# Minibinder mutations against a response regulator transcription factor

The target is a response regulator transcription factor from Betaproteobacteria.

Target sequence: MTERITILVVEDQDFMRRALRDLLQSAYPDAAIIEAADGARALELCRSRSPQLVLMDVGLSDANGVDLTAQIKEMLPETAVIVVSQHAGQTYVERAGAAGAFAYITKDSVYRELLPTVCRALGPAVSGGGHRDPQ

Starting binder sequence: MRRERLRRRVARVARRAKRRARRELRRLPRPSPQEILEIIYEAYEEYVRGLSREEKEVLFEELEEVYYEALQ

The predicted pose of the binder on its target:
């Protein structure tokens, strides 16, 4: 009864992770917003839940988020990964793109750029507050 | 012990950041989660200069109470 859209938030800082969850849930009330505090748990959830979208913090305590992005894209080629990082430089953006990231957002702009970027990543068939009838 | 010392060292900065964030939030009668987060990040970035990595983490955590106050 059933999943609509599953979005995984990967962030080790508790407040930031909850704030991002609240932001996404407000925009996508029917979505399942799931959370991981580290890379190992993130991979576990990708395998068990096959999220349509992953927000991936680069600076996880146990892993590099860009490397995790590459692993996730191999496992789930249809999943969009948005990389969130404190670094603002073309080299970081290029590395995230090479790993298969849909987009790269700096942490100082995430409050402004996240929802428009998520909207682009999920496409026009998915809008806040609604879903299409499954067969 | 270490965490308590960090909180003490950032206490003045945290109070100033909270005051700034609360002031901006009072200008919005029903702020969305996005608006609240924007104001909190702006307050955080204004006061984070010169803090160590651990102190920055504690400062950000201190702003959590402002976030949930504004959601109510």
């Amino acid at each position: 009864m059933t999943e609509r859209i599953t979005i995984l938030v990967v962030e080790d800082q508790d407040f930031m992770r909850r704030a991002l969850r609240d932001l996404l849930q407000s925009a996508y009330p029917d979505a399942a917003i799931i959370e991981a505090a580290d890379g190992a748990r993130a991979l576990e959830l990708c395998r068990s839940r096959s999220p349509q979208l992953v927000l991936m913090d680069v600076g996880l305590s146990d892993a590099n988020g860009v490397d995790l992005t590459a692993q996730i894209k191999e496992m789930l080629p249809e999943t969009a990964v948005i990389v969130v990082s404190q670094h603002a430089g073309q080299t970081y953006v290029e590395r995230a793109g090479a790993a298969g990231a849909f987009a790269y957002i700096t942490k100082d702009s995430v409050y402004r750029e996240l929802l428009p970027t998520v909207c682009r990543a999920l496409g026009p068939a998915v809008s806040g507050g609604g879903h299409r009838d499954p067969q | 012990m270490r965490r308590e010392r960090l909180r003490r060292r950032v206490a003045r900065v945290a109070r100033r950041a909270k005051r700034r964030a609360r002031r901006e939030l009072r200008r919005l009668p029903r702020p969305s989660p996005q608006e609240i987060l924007e104001i909190i990040y702006e307050a955080y970035e204004e006061y984070v200069r010169g803090l160590s990595r651990e102190e920055k983490e504690v400062l950000f955590e201190e702003l959590e109470e402002v976030y949930y106050e504004a959601l109510q």

All structures and outcomes here come from computational prediction and have not been tested experimentally.

## Tyr41→Phe and Tyr67→Phe

As a variant of the starting design, the first incumbent, Tyr41→Phe with Tyr67→Phe is predicted to be a weaker binder. The mutations remove a hydroxyl each from binder helices 2 and 3. Neither design docks reliably, so contacts cannot explain the difference.

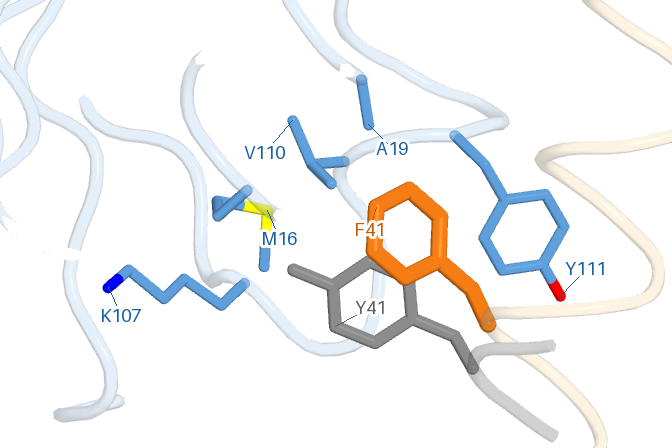
Tyr41→Phe near target Met16, Ala19, Lys107, Val110 and Tyr111, with the old side chain gray, the new one orange and target residues blue. The close-ups each come from a single predicted structure, whose polar contacts are dashed; some don't hold up in repeat predictions, and the text doesn't count them.

## Glu61→Arg

Predicted binding strength for Glu61→Arg seems lower than for the incumbent. This charge reversal on helix 3 leaves the binder's placement uncertain, and the cause of the decline is unclear.

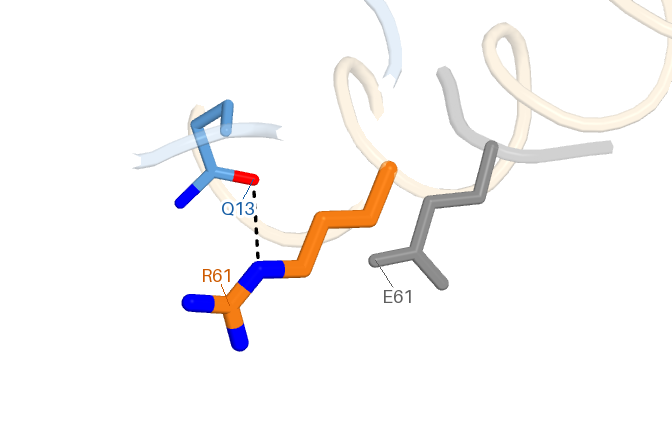
Glu61→Arg near target Gln13.

## Leu28→Ile and Glu38→Arg

Judged against the incumbent, the modelled hold of Leu28→Ile with Glu38→Arg is firmer. A defined binding mode appears, with Arg38 on helix 2 lying against target Tyr111, while Ile28, in a loop, makes no lasting target contact. Arginine's long, positive side chain plausibly suits an aromatic ring better than glutamate does, although neither mutation is tested alone. Both are carried forward.

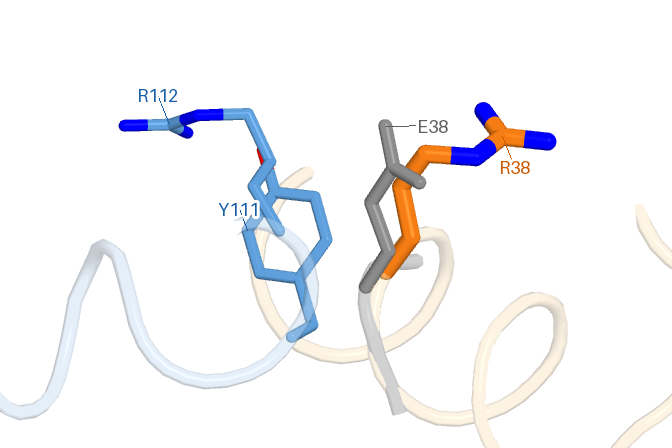
Glu38→Arg near target Tyr111 and Arg112.

## Arg38→Trp and Glu64→Gln

In this binder, Arg38→Trp with Glu64→Gln sharply reduces predicted binding. In the incumbent, Arg38 meets target Tyr111, and Glu64 on helix 3 rests on target Phe15 and forms a salt bridge with target Arg18. Neutral glutamine cannot keep that ion pair and tryptophan adds bulk; either may explain why the candidate no longer docks reliably.

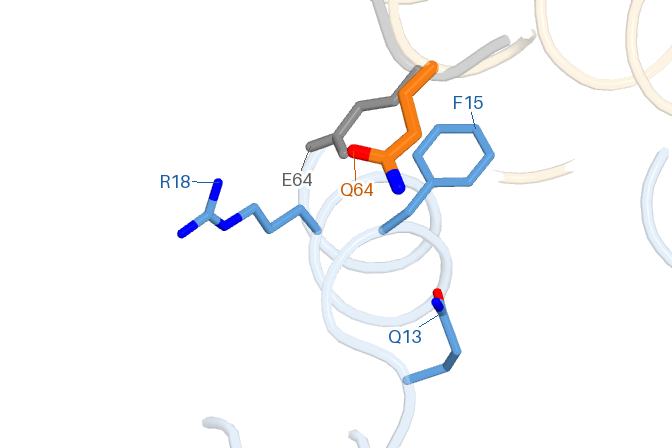
Glu64→Gln near target Gln13, Phe15 and Arg18.

## Gln34→Tyr and Glu61→Ile

Next to the incumbent, Gln34→Tyr with Glu61→Ile is predicted to bind worse. Gln34 on helix 2 lies against target Leu23 and hydrogen-bonds to the backbone of target Tyr111, whereas Glu61 only grazes target Gln13. The candidate's position is unresolved, perhaps because a tyrosine ring fits poorly in place of the slender amide.

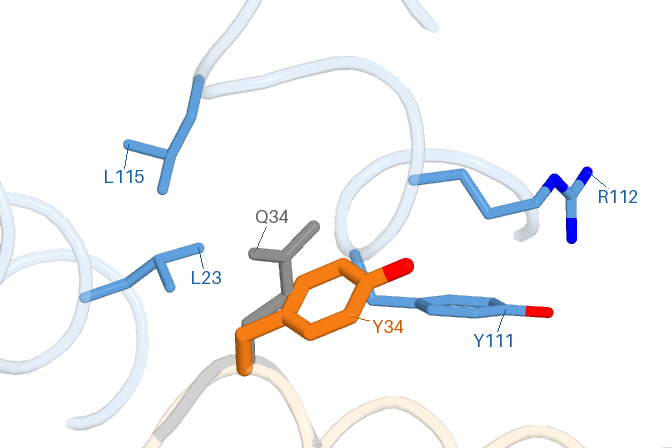
Gln34→Tyr near target Leu23, Tyr111, Arg112 and Leu115.

## Glu61→Val and Leu71→Trp

As a variant of the incumbent, Glu61→Val with Leu71→Trp is expected to be a much weaker binder. Both original helix 3 residues are peripheral, with Glu61 brushing target Gln13 and Leu71 brushing target Asp22. Such light contacts do not explain the loss of a defined binding mode.

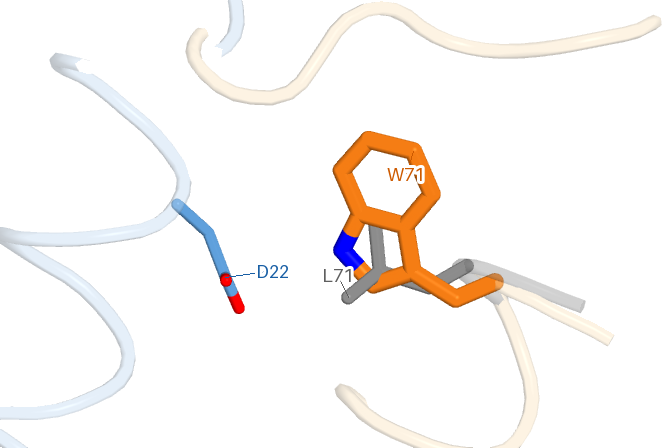
Leu71→Trp near target Asp22, with the candidate laid onto the incumbent's pose.

## Leu71→Met

Computed binding strength for Leu71→Met seems far higher than for the incumbent. Where leucine hardly reaches target Asp22, methionine settles against it, probably helped by its longer, flexible, unbranched chain. Elsewhere, binder Tyr68 gains contact with target Phe15, and binder Phe60 loses contact with target Met16. This candidate becomes the incumbent.

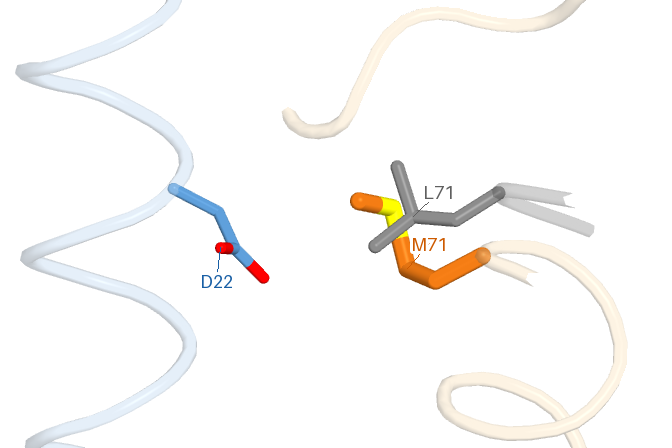
Leu71→Met near target Asp22.

## Leu37→Tyr and Glu64→Met

Judged against the incumbent, the predicted hold of Leu37→Tyr with Glu64→Met is much looser. Leu37 on helix 2 nestles among target Phe15, Ala19 and Leu23, and Glu64 also adjoins Phe15. No dependable placement remains. Tyrosine may be too large and polar for that hydrophobic patch, though Met64 could share responsibility.

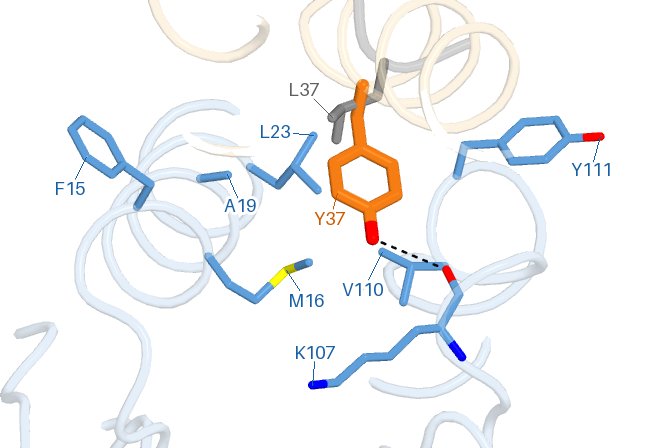
Leu37→Tyr near target Phe15, Ala19, Leu23 and Tyr111.

## Pro33→Ala and Arg38→Ser

In this binder, Pro33→Ala with Arg38→Ser greatly reduces modelled binding. Pro33 on helix 2 fits against target Asp22, Leu23 and Ser26, while Arg38 covers target Tyr111. Both replacements are smaller, and the reduced contact surface may be why docking becomes uncertain.

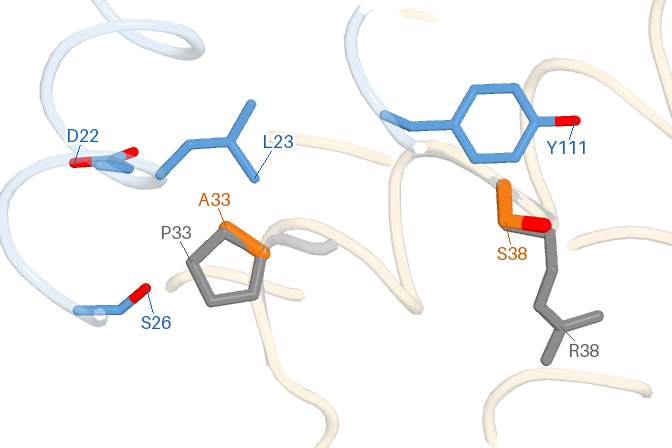
Pro33→Ala and Arg38→Ser near target Asp22, Leu23, Ser26 and Tyr111, with the candidate laid onto the incumbent's pose.

## Tyr67→Leu

Next to the incumbent, Tyr67→Leu is predicted to bind far worse. Tyr67 on helix 3 sets its ring against target Phe15 and Ala19 and hydrogen-bonds to target Asp22. Leucine offers neither ring nor hydroxyl, and the binding mode is lost, suggesting that hydrophobicity alone is insufficient here.

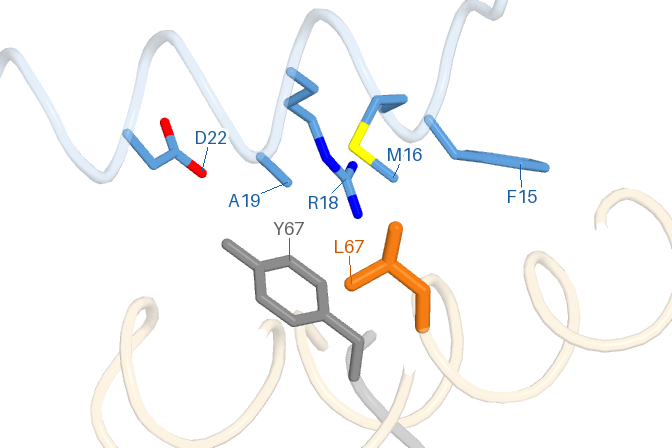
Tyr67→Leu near target Phe15, Ala19 and Asp22.

## Phe60→Val and Met71→Ile

As a variant of the incumbent, Phe60→Val with Met71→Ile is predicted to be a considerably weaker binder. Phe60 on helix 3 contacts target Phe15, and Met71 contacts target Asp22. The shorter, β-branched replacements may fail to reach these partners or may strain the helix; the candidate has no well-defined position.

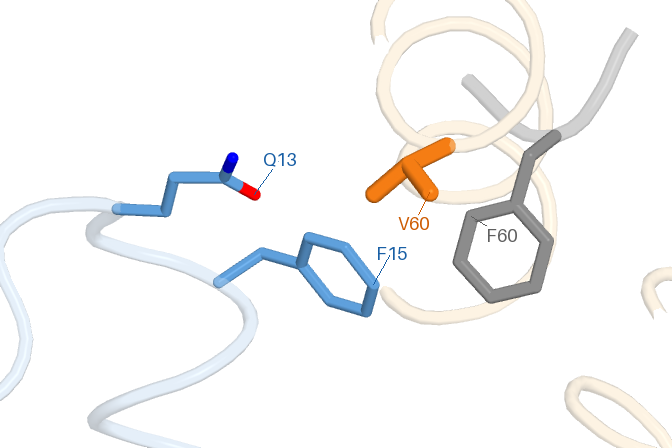
Phe60→Val near target Gln13 and Phe15.

## Pro33→Met and Tyr68→Trp

Modelled binding strength for Pro33→Met with Tyr68→Trp seems much lower than for the incumbent. Pro33 sits against target Asp22, Leu23 and Ser26, and Tyr68 on helix 3 against target Phe15 and Arg18. Docking becomes unreliable, possibly through crowding by either larger side chain or the loss of proline's rigidity.

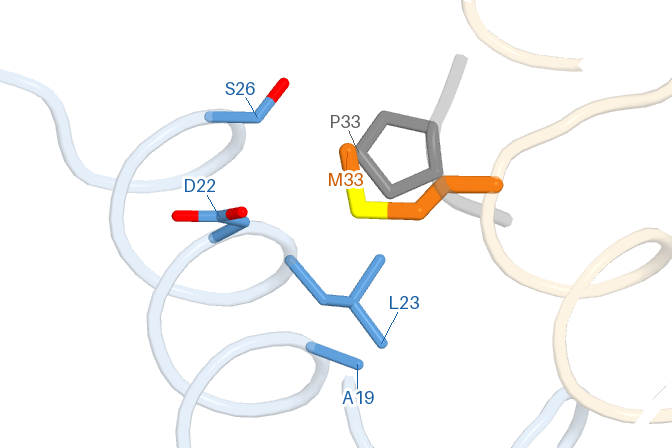
Pro33→Met near target Ala19, Asp22, Leu23 and Ser26.

## Gln34→Tyr and Arg38→Phe

Judged against the incumbent, the computed hold of Gln34→Tyr with Arg38→Phe is far looser. Both original residues engage target Tyr111, with Gln34 also bonding to its backbone and touching target Leu23. Two rigid rings one helical turn apart may crowd this site, and no clear binding mode survives.

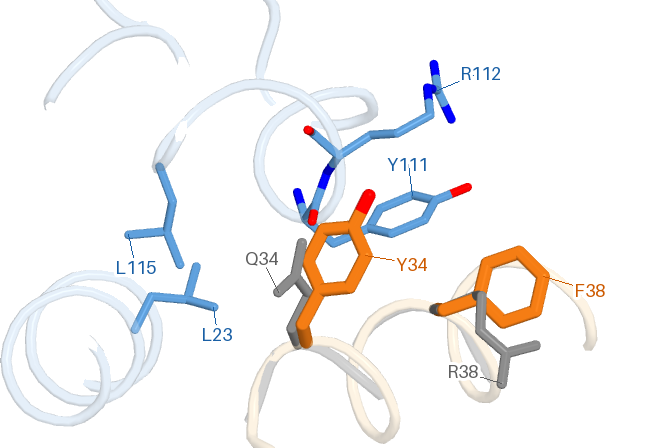
Gln34→Tyr and Arg38→Phe near target Leu23, Tyr111, Arg112 and Leu115, with the candidate laid onto the incumbent's pose.

## Arg38→His and Tyr67→Gly

In this binder, Arg38→His with Tyr67→Gly strongly reduces predicted binding. His38 keeps the contact with target Tyr111 and adds a hydrogen bond to it. Gly67, however, only skims target Phe15 and gives up tyrosine's interactions with target Ala19 and Asp22.

The binder shifts: its Pro33 moves from target Asp22, Leu23 and Ser26 to Arg18 and Ala19, and its Gln34 meets target Asp22. As with Tyr67→Leu, losing the tyrosine is a likely cause, although His38 is not tested separately.

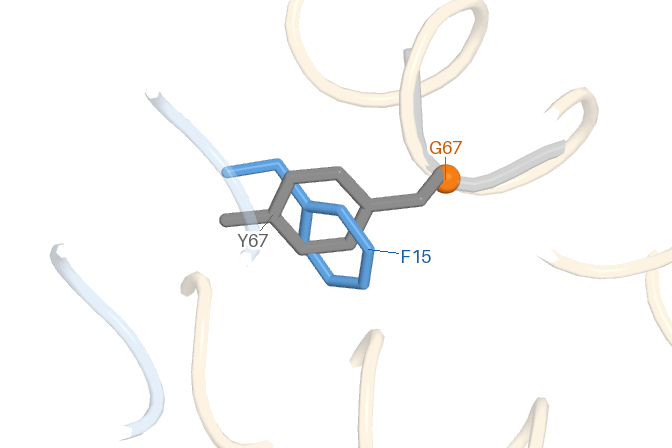
Tyr67→Gly near target Phe15, with the incumbent laid onto the candidate's pose.

## Ile39→Val and Glu54→Gly

Next to the incumbent, Ile39→Val with Glu54→Gly is predicted to bind better. Neither position 39 on helix 2 nor position 54 on helix 3 touches the target consistently, before or after mutation. Contacts therefore leave the gain unexplained, though an adjustment of the binder's own fold is possible. Both mutations are carried forward.

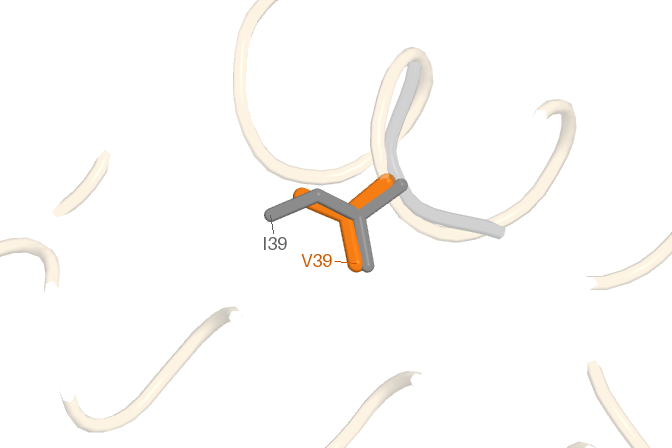
Ile39→Val, with no target residue close enough to be drawn.

## Glu64→Val and Met71→Tyr

As a variant of the incumbent, Glu64→Val with Met71→Tyr is expected to be a far weaker binder. Glu64 borders target Phe15 and Met71 borders target Asp22, but the candidate cannot be placed with confidence. A short branched residue and a rigid ring may be poor substitutes for these flexible chains.

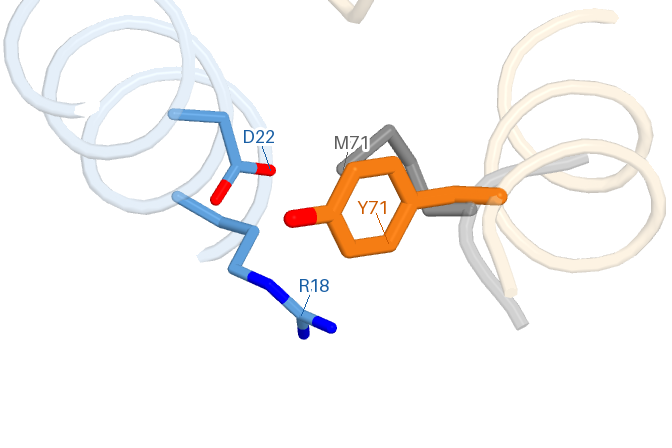
Met71→Tyr near target Arg18 and Asp22, with the candidate laid onto the incumbent's pose.

## Gln34→Ala

Predicted binding strength for Gln34→Ala seems far lower than for the incumbent. Alanine cannot form glutamine's hydrogen bond to the target Tyr111 backbone and scarcely reaches Tyr111 or Leu23. Binder Pro33 and Leu37 lose target Ser26 and Leu23, respectively, while binder Ile40 and Phe60 gain target Phe15 and Met16. This wider rearrangement may contribute to the decline.

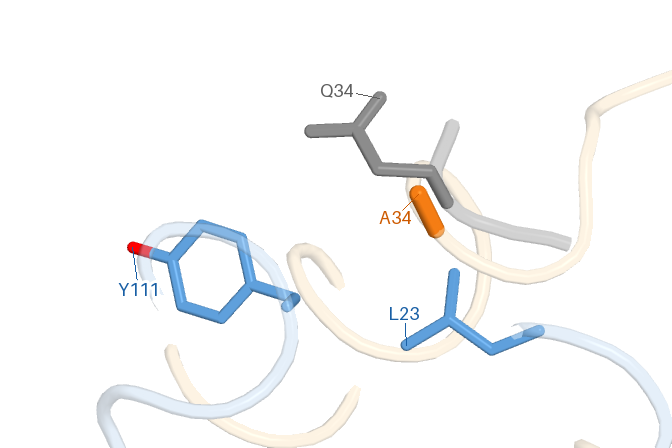
Gln34→Ala near target Leu23 and Tyr111.

## Pro33→Tyr and Glu64→Tyr

Judged against the incumbent, the modelled hold of Pro33→Tyr with Glu64→Tyr is much looser. Large rings replace the compact proline at target Asp22, Leu23 and Ser26 and the glutamate at target Phe15. Docking becomes indeterminate, perhaps because one or both rings fit poorly.

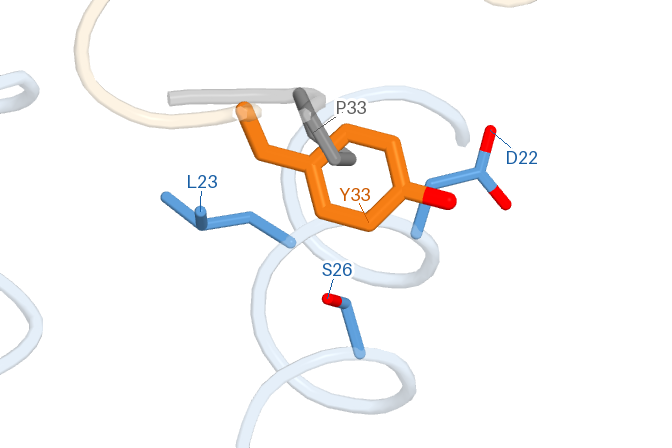
Pro33→Tyr near target Asp22, Leu23 and Ser26.

## Val13→Thr and Gln34→Ala

In this binder, Val13→Thr with Gln34→Ala does not appreciably alter predicted binding, and the incumbent stays. Ala34 again lacks the backbone hydrogen bond and only brushes target Leu23 and Tyr111. Position 13 on helix 1 has no persistent target contact as either residue. Thr13 appears to offset the cost of Ala34, for reasons the contacts do not reveal, so the hydrogen bond is evidently not indispensable.

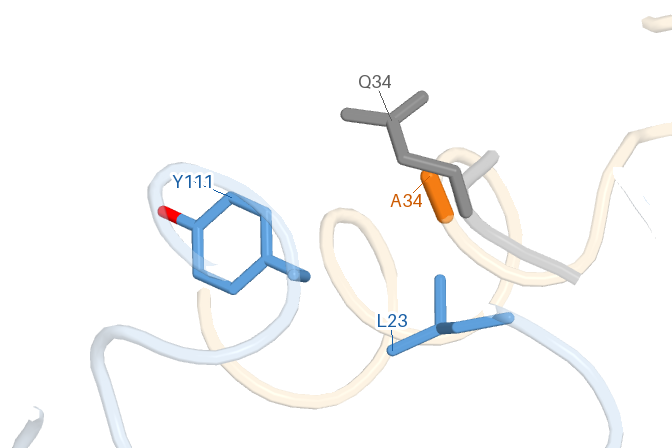
Gln34→Ala near target Leu23 and Tyr111.

## Final design

The best design carries Leu28→Ile, Glu38→Arg, Ile39→Val, Glu54→Gly and Leu71→Met. It has a confidently modelled interface and is predicted to bind far better than the starting design.

Final binder sequence: MRRERLRRRVARVARRAKRRARRELRRIPRPSPQEILRVIYEAYEEYVRGLSRGEKEVLFEELEEVYYEAMQ

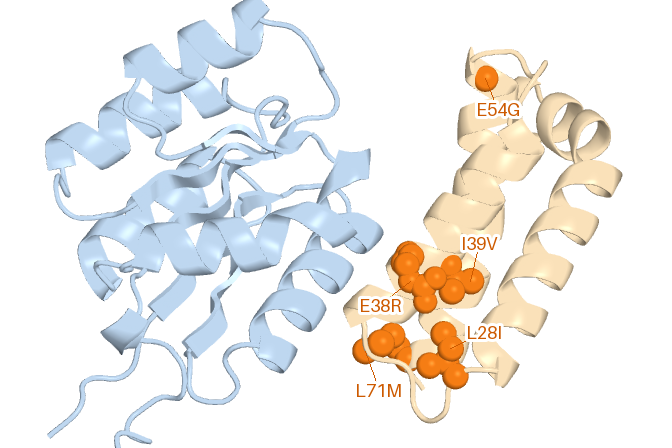
The whole final complex, with the target pale blue, the binder pale orange and side chains that differ from the start as orange spheres.

## What the target wants from a binder

The predictions favor two binder helices covering the target's hydrophobic Phe15, Ala19 and Leu23, along with Asp22 and Tyr111.

On helix 2, they favor compact Pro33 against target Asp22, Leu23 and Ser26, and aliphatic Leu37 against target Phe15, Ala19, Leu23 and Tyr111. Gln34 supplies an amide for the target Tyr111 backbone, although its value depends on context. Long-chained Arg38 also meets Tyr111, and aromatic Tyr41 lies against target Asp108 and Tyr111.

On helix 3, the aromatic Phe60, Tyr67 and Tyr68 join Glu64 around target Phe15. Single mutations give the clearest support to tyrosine at 67, which combines ring contact with a hydrogen bond to target Asp22, and to flexible methionine at 71, against the same aspartate.

The predictions disfavor removing the tyrosine at 67, replacing Pro33 or Glu64, and introducing bulky aromatics at binder positions 34, 37, 38 or 71. Most of this evidence comes from paired mutations, so individual responsibility remains uncertain. Positions away from the interface also merit testing, since they can change predicted binding without touching the target.